The target is an acyl-CoA thioesterase from Gammaproteobacteria, possibly a single domain of it: QMYLAGTAMASKIAGGRIATVAIDRMAFMVPVAVGAQLSFYTQTLEVGRSSIRMLVEVWSDDPLSSEWRKVTEAVFVFVAIDGSGRTRPVPPRRG

The starting design is a 92-residue minibinder: MSFKENVRKFYEIVKKYRDSPEEFSKRFSHEELEKIKKELKKTANLKDEQQMGYFAGVLNLLKIFINNLKAGEEIDKEFIEYLELMLEKLLQ

The predicted pose of the binder on its target:
């Protein structure tokens, strides 16, 4: 779930193929109630020449309280790659 | 040789060359990295999802290194550092 959210955003930033090369995940998670909704948030921490560091957070609501709380997070590092699987530059942003 | 022994052996070599991307790229041919990757995959017996994630990082980095070296391209120090980190986590 976290992986999918991260790869979708990283692929958009990279303008194409990426590979996940590093993960730093928290070991402890807040318990999630049955029936709770999960929301995934991404925050780009750093964009290098070919790399993208991204924080992915998981938040949960409690259907009884309507309050959201962060249940876990992880930092992912993705690398932009070309069709042959070599590193390629992350394109600059427009504008 | 066990998975952990293979990982530790590779980790110690990677750590030795982490500060010199040029020497790292000379130390390892793409054929040697293919052999190391094959041996790691052959001996892997990981059940923990977190450990599987670290190993996936190692395998992806090795694929990238192999492809870059085949093309005559130098491996960036940043990616050698990621490899070192993922190997270290596999040993914990």

The site spans target strands carrying Thr20 to Arg25, Ser51, Val77 and Val79, and neighbouring loops that include Ile81 and Ser84 to Thr87. It mixes hydrophobic side chains with exposed backbone and charged groups. The binder meets it mainly through helices 4 and 5. All structures and binding effects here come from prediction, not from laboratory tests.

## Mutant 1

With isoleucine in place of Gly53, methionine in place of Gly57, tyrosine in place of Asn60 and isoleucine in place of Met86, predicted binding is far worse than for the starting design, the current lead.

No reliable complex emerges. On helix 4, the glycines originally skim target Thr20, Val21 and Ile23, while Asn60 hydrogen-bonds to the Thr20 backbone. Binder Met86, on helix 5, rests against target Ala22. Added bulk may hold helix 4 off the strand.

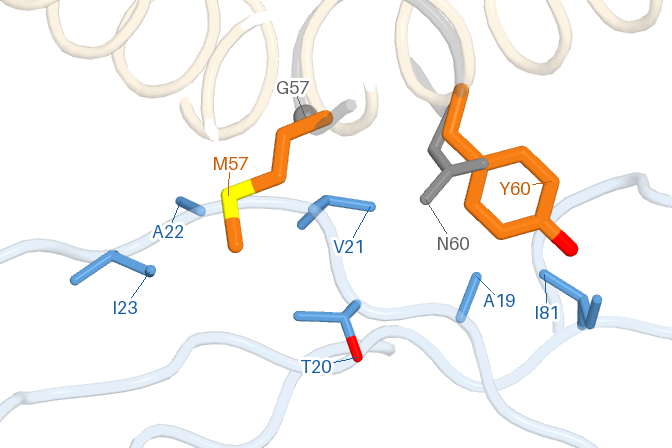
Methionine at binder 57 and tyrosine at 60 near target Ala19 to Ile23, with old side chains gray, new ones orange and target residues blue. Throughout, dashed lines are the polar contacts of just the one model drawn; only those that persist from model to model count as bonds in the text.

## Mutant 2

Introducing phenylalanine in place of Leu61, isoleucine in place of Ala71, glutamine in place of Glu73 and methionine in place of Tyr82 is predicted to lower binding sharply.

In the lead, Leu61 (helix 4) and Tyr82 (helix 5) cover target Val21 and Val77, respectively. Ala71 touches target Arg86, which forms a salt bridge with the binder's loop residue Glu73. Glutamine lacks that charge, but the mutant's placement is too uncertain to single out a cause.

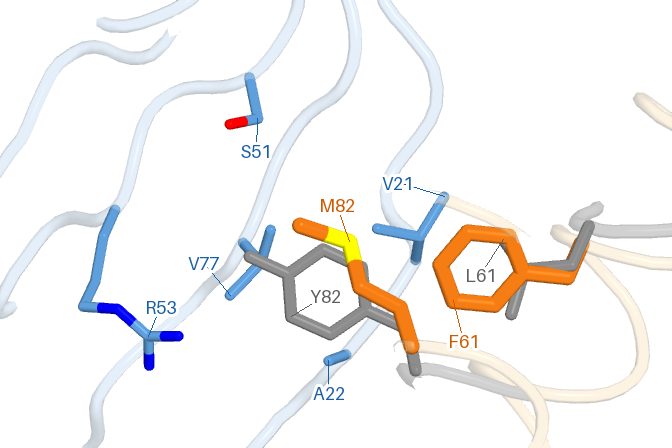
Methionine at binder 82 and phenylalanine at 61 near target Val21, Ala22 and Val77.

## Mutant 3

For modelled binding, tyrosine in place of Leu61 with glutamine in place of Asn67 is highly detrimental.

Asn67, on helix 4, normally hydrogen-bonds to the backbone of target Ser84 and Gly85. Glutamine keeps the amide but may overreach, and tyrosine may crowd target Val21. The new contacts cannot be resolved.

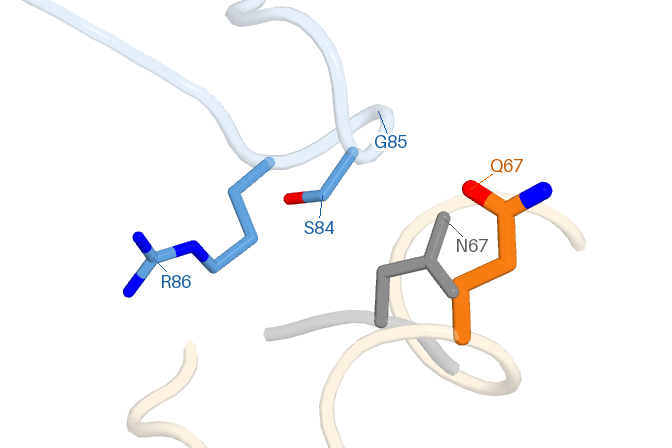
Glutamine at binder 67 beside target Ser84, Gly85 and Arg86.

## Mutant 4

Here the substitutions are tyrosine in place of Asn68 and leucine in place of Met86, and the prediction is much weaker binding than the lead's.

Asn68, on helix 4, lies against target Arg86 and hydrogen-bonds to Thr87, including its backbone. A large ring probably cannot reproduce that geometry, while leucine alters the fit over target Ala22. The model finds no convincing arrangement.

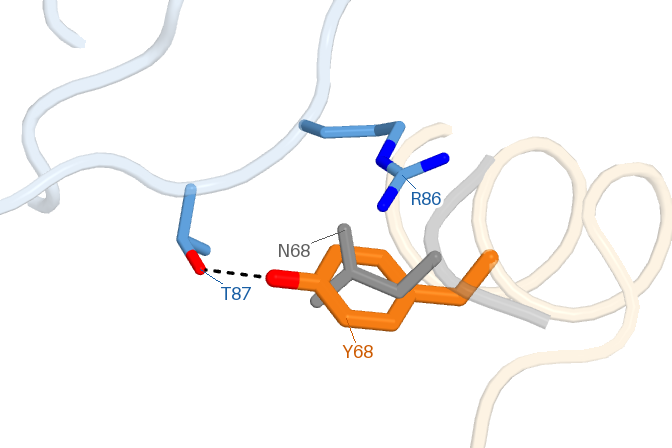
Tyrosine at binder 68 beside target Arg86 and Thr87.

## Mutant 5

The binder with aspartate in place of Glu32, methionine in place of Lys37, serine in place of Asn45 and aspartate in place of Glu78 is predicted to outbind the current lead.

Positions 32 and 37 (helix 3) and 45 (a loop) have no persistent target contact before or after. On helix 5, the shorter Asp78 loses the hydrogen bond Glu78 made to target Ser51. The contacts do not explain the gain. All four substitutions carry forward in the new lead.

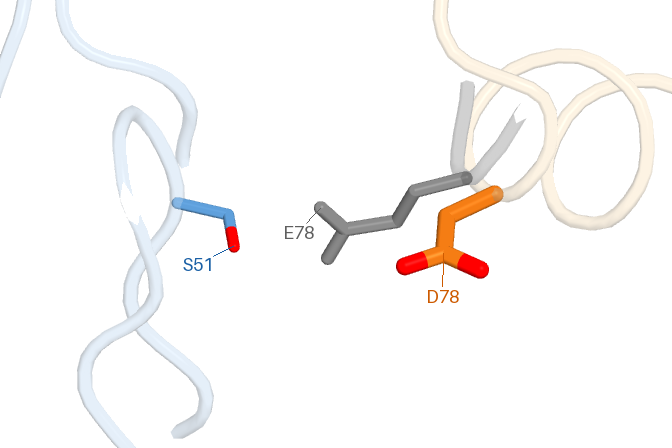
Aspartate at binder 78 near target Ser51.

## Mutant 6

With glutamate in place of Gly53, alanine in place of Leu61, leucine in place of Asn67 and phenylalanine in place of Met86, the modelled interaction loses much of its strength.

No dependable binding geometry remains. Leucine's side chain cannot hydrogen-bond to the target's Ser84–Gly85 backbone, and alanine offers Val21 less cover. The larger residues at 53 and 86 may also crowd target Ile23, which both positions touch in the lead.

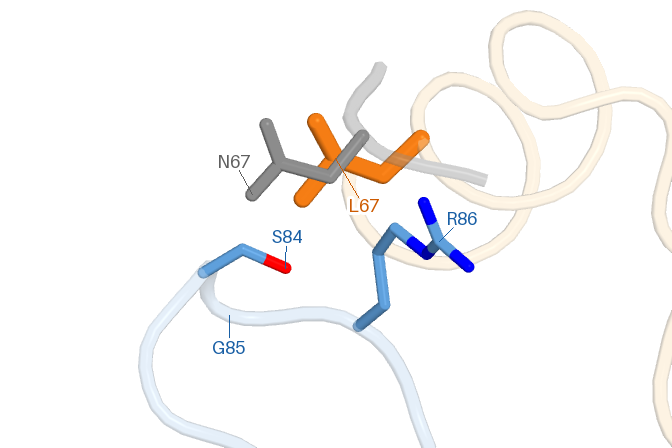
Leucine at binder 67 beside target Ser84, Gly85 and Arg86.

## Mutant 7

Valine in place of Ile64 and phenylalanine in place of Glu73 give computed binding that is worse than the lead's.

Ile64, on helix 4, nestles against target Val79 and Ile81; valine, one carbon smaller, only grazes them. Phe73 lies against target Arg86, which Glu73 only brushes in this lead. Looser packing or the lost negative charge could be responsible.

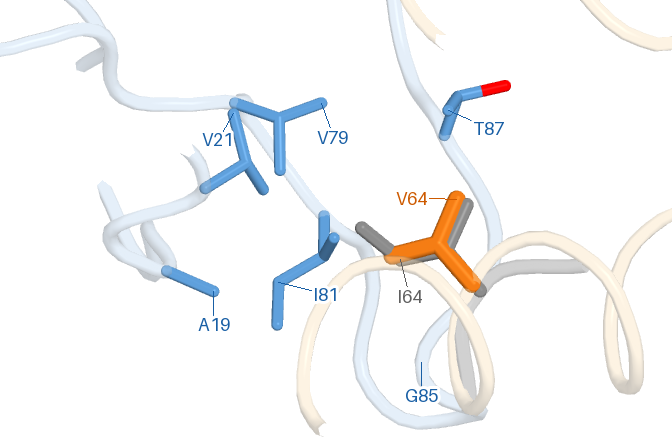
Valine at binder 64 near target Val21, Val79 and Ile81.

## Mutant 8

Introducing asparagine in place of Ala56 and glutamine in place of Ile64 is expected to reduce binding greatly.

Ala56, on helix 4, only skims target Thr20. Glutamine at 64 would set an amide against hydrophobic target Val79 and Ile81, plausibly shedding water without gaining hydrogen bonds. That remains an inference, since the docking is unreliable.

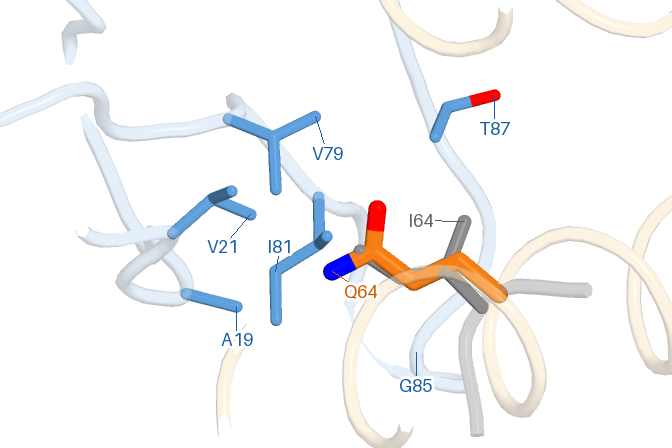
Glutamine at binder 64 near target Val79 and Ile81.

## Mutant 9

Combining lysine in place of Gln50, methionine in place of Leu61, tryptophan in place of Ile64 and lysine in place of Glu73 is predicted to be very harmful to binding.

The binder has no trustworthy placement. Its Gln50, on helix 4, lies near target Arg25, and Glu73 near target Arg86, so both lysines could meet repulsion. Tryptophan may also overfill the space beside target Val79.

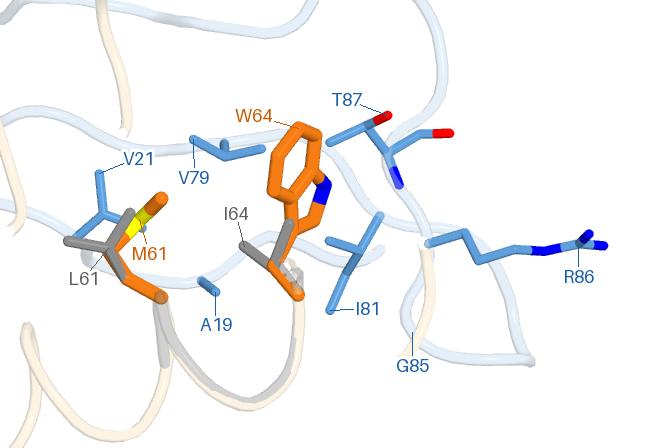
Tryptophan at binder 64 and methionine at 61, laid onto the earlier design's pose near target Val21, Val79 and Ile81.

## Mutant 10

For aspartate in place of Asn60, serine in place of Ile64, isoleucine in place of Asn68 and serine in place of Glu73, the forecast is severely weakened binding.

The pose is unresolved. Aspartate cannot donate a side-chain hydrogen bond to the target's Thr20 backbone, nor isoleucine to Thr87. Serine at 64 also offers little hydrophobic surface to target Val79 and Ile81.

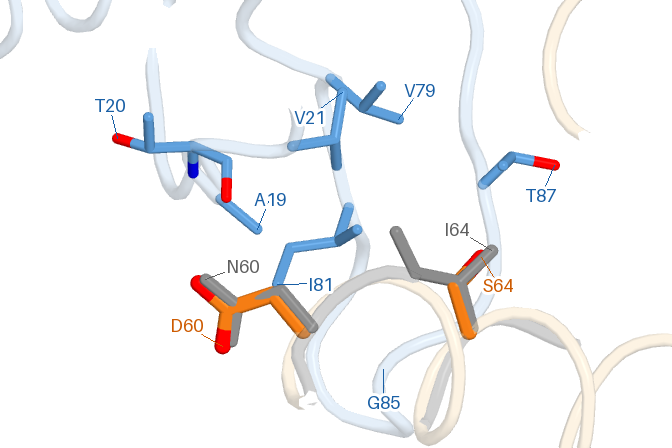
Aspartate at binder 60 and serine at 64, laid onto the earlier design's pose near target Thr20, Val79 and Ile81.

## Mutant 11

The binder with glutamate in place of Gln50 and alanine in place of each of Gly53, Asn60 and Ile64 is predicted to underperform the lead badly.

Glutamate could in principle pair with target Arg25, but no credible complex supports this. The alanines at 60 and 64 remove the amide that bonds to target Thr20 and much of the bulk against Val79 and Ile81.

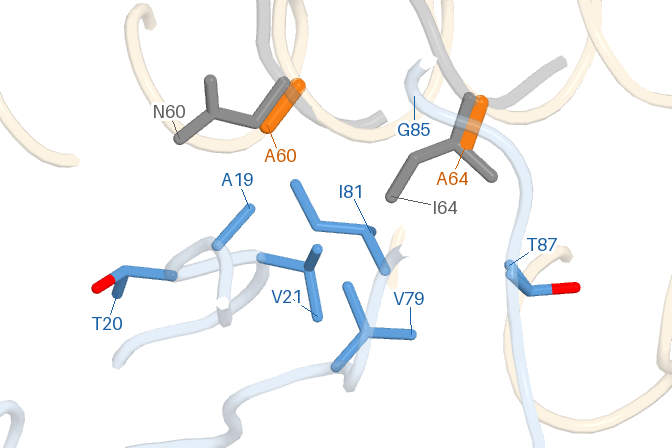
Alanines at binder 60 and 64 near target Thr20, Val79 and Ile81.

## Mutant 12

With glutamine in place of Leu61 and serine in place of Asn68, the computed interaction loses considerable strength.

Glutamine brings a polar group to hydrophobic target Val21. Serine can hydrogen-bond, but may be too short to reach target Thr87 as asparagine does. Neither idea can be checked, because the binder's position is uncertain.

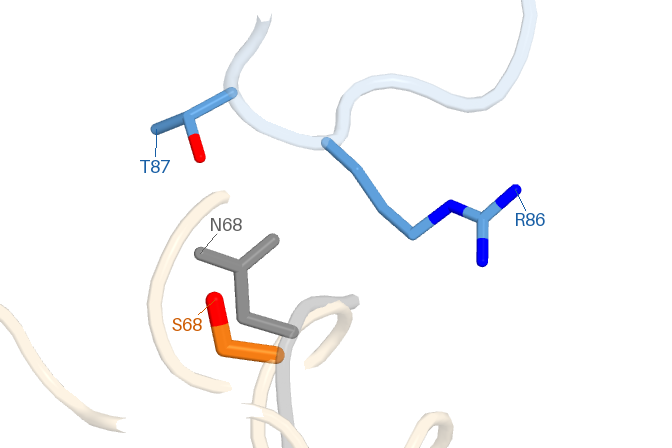
Serine at binder 68, laid onto the earlier design's pose beside target Arg86 and Thr87.

## Mutant 13

A mutant with isoleucine in place of Leu61 and glutamine in place of Ile64 is compared with the lead, and its predicted binding is far worse.

Isoleucine branches closer to the backbone than leucine, which could alter the fit on target Val21. However, Gln64 also appears in mutant 8, which likewise lacks a reliable pose, so it may suffice to explain this result.

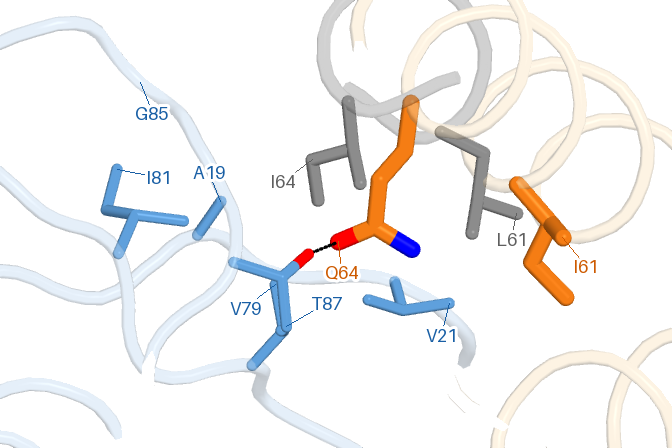
Glutamine at binder 64 and isoleucine at 61 near target Val21, Val79 and Ile81.

## Mutant 14

Introducing methionine in place of Gln50, phenylalanine in place of Tyr54, aspartate in place of Gly57 and valine in place of Ile64 is predicted to cut binding steeply.

The first three helix 4 positions only brush the target in the lead, at Arg25, Ile23 and Thr20–Val21, respectively. Val64 still permits docking in mutant 7, whereas this complex is undefined. Aspartate, adding bulk and charge close to the strand, is a plausible suspect.

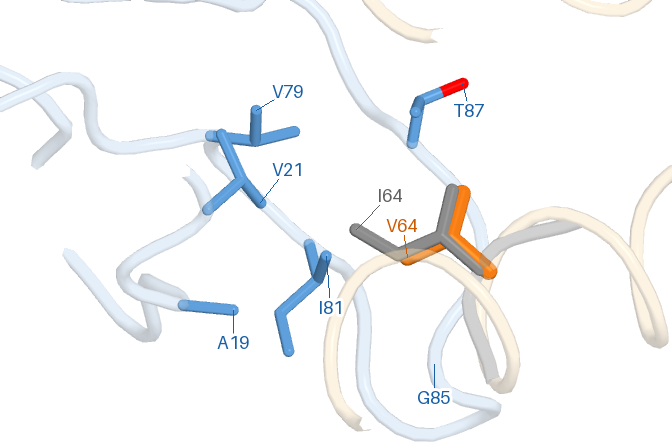
Valine at binder 64, laid onto the earlier design's pose near target Val79 and Ile81.

## Mutant 15

For expected binding, aspartate in place of Asn68 with glutamine in place of Met86 is strongly detrimental.

Aspartate keeps asparagine's shape but loses its donor group, which may matter at target Thr87. Glutamine makes the contact with target Ala22 and Ile23 more polar. The model cannot settle on a complex.

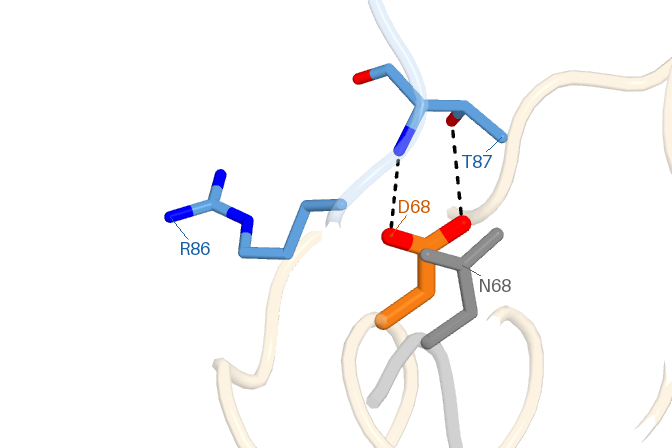
Aspartate at binder 68 beside target Arg86 and Thr87.

## Mutant 16

With valine in place of Leu61 and tryptophan in place of Tyr82, the prediction is binding far below the lead's.

Tyr82 spans target Val21, Ala22 and Val77 in this lead. A larger ring there and a shorter neighbour over Val21 preserve hydrophobicity yet yield no firm pose, suggesting that shape matters too.

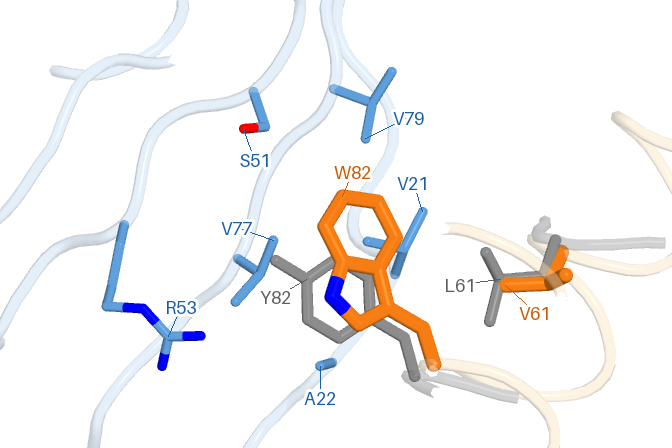
Tryptophan at binder 82 and valine at 61 near target Val21, Ala22 and Val77.

## Mutant 17

The binder with lysine in place of Asn60 and histidine in place of Asn67 is predicted to fall well short of the lead.

Both replacements can donate hydrogen bonds, but their reach and shape may not suit the target backbone at Thr20 and Ser84–Gly85. No reliable new contacts are available.

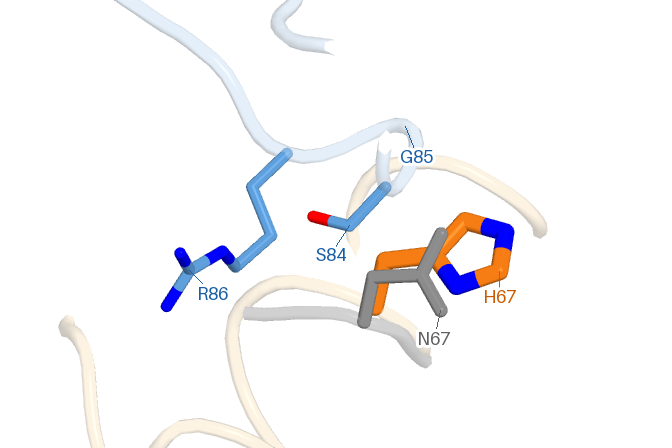
Histidine at binder 67 beside target Ser84, Gly85 and Arg86.

## Mutant 18

With valine in place of Ile64 and leucine in place of Phe79, the modelled interaction gains strength over the current lead.

On helix 5, binder Phe79 contacts target Val79 and Thr87; leucine keeps the Val79 packing. Val64 only grazes target Ile81, Gly85 and Thr87. Elsewhere, binder Asp76 and Asp78 gain hydrogen bonds to target Ser50 and Ser51, respectively, while Asn60 stops packing against target Ala19 and Tyr82 against Ala22.

The smaller side chains may let the binder reseat itself. Given mutants 7 and 14, valine's effect seems to depend on its companions. Both substitutions carry forward in the new lead.

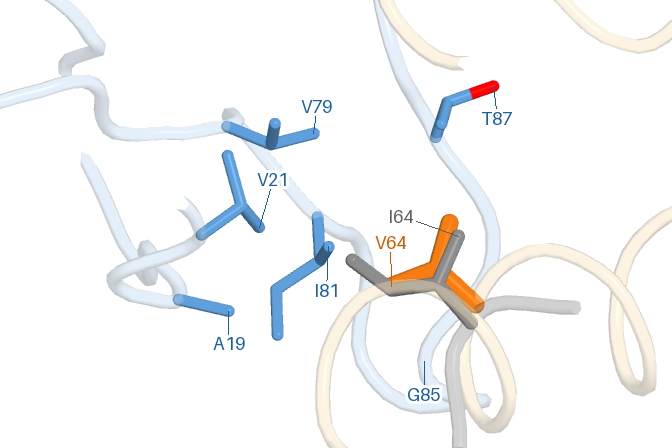
Valine at binder 64 near target Val79, Ile81, Gly85 and Thr87.

## Mutant 19

With methionine in place of Ala56, lysine in place of Asn67, alanine in place of Asp78 and glycine in place of Lys89, computed binding is far worse than the lead's.

Lys67 still lies against target Gly85 and Arg86 but loses the backbone hydrogen bonds. Ala78 cannot bond to target Ser51, Gly89 on helix 5 gives up the salt bridge to target Asp24, and Met56 makes no lasting contact. The polar losses probably add up.

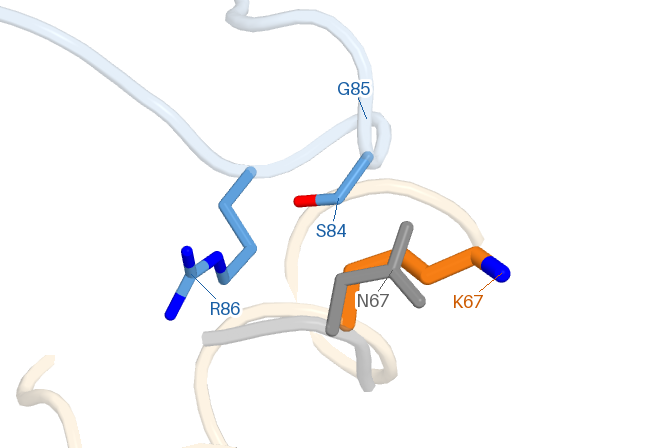
Lysine at binder 67 beside target Ser84, Gly85 and Arg86.

## The final design

Mutant 18 is the best overall, with a confidently modelled interface and far better predicted binding than the start. It carries Asp32, Met37, Ser45, Val64, Asp78 and Leu79.

Its sequence is: MSFKENVRKFYEIVKKYRDSPEEFSKRFSHEDLEKIMKELKKTASLKDEQQMGYFAGVLNLLKVFINNLKAGEEIDKDLIEYLELMLEKLLQ

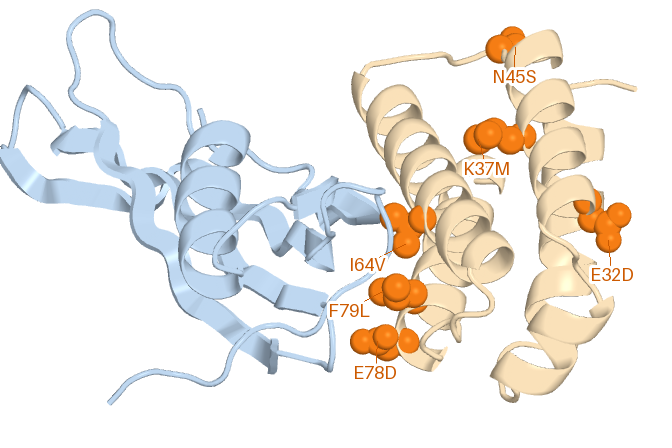
The final complex, with the target pale blue, the binder pale orange and side chains that differ from the start as orange spheres.

## What this target wants

The predictions favor a hydrophobic centre bordered by well-placed polar groups, though no substitution is tested alone. Binder asparagines 60, 67 and 68 supply compact amides for the target backbone at Thr20, Ser84–Gly85 and Thr87, respectively.

In the centre, the favored pairings, binder first, are Leu61 with Val21, Leu79 with Val79, Tyr82 with Val77 and Met86 with Ala22. Position 64 suits a branched aliphatic residue, with valine favored alongside Leu79.

At the rim, binder Glu73 pairs with target Arg86, which Ala71 also touches. Binder Asp76 engages target Arg49 and Ser50, Asp78 bonds to target Ser51, and Lys89 pairs with target Asp24.

The predictions argue against combinations that replace the three asparagines, enlarge binder Gly53 or Gly57, reshape Leu61, put polar or very bulky residues at 64, or remove the rim's complementary charges.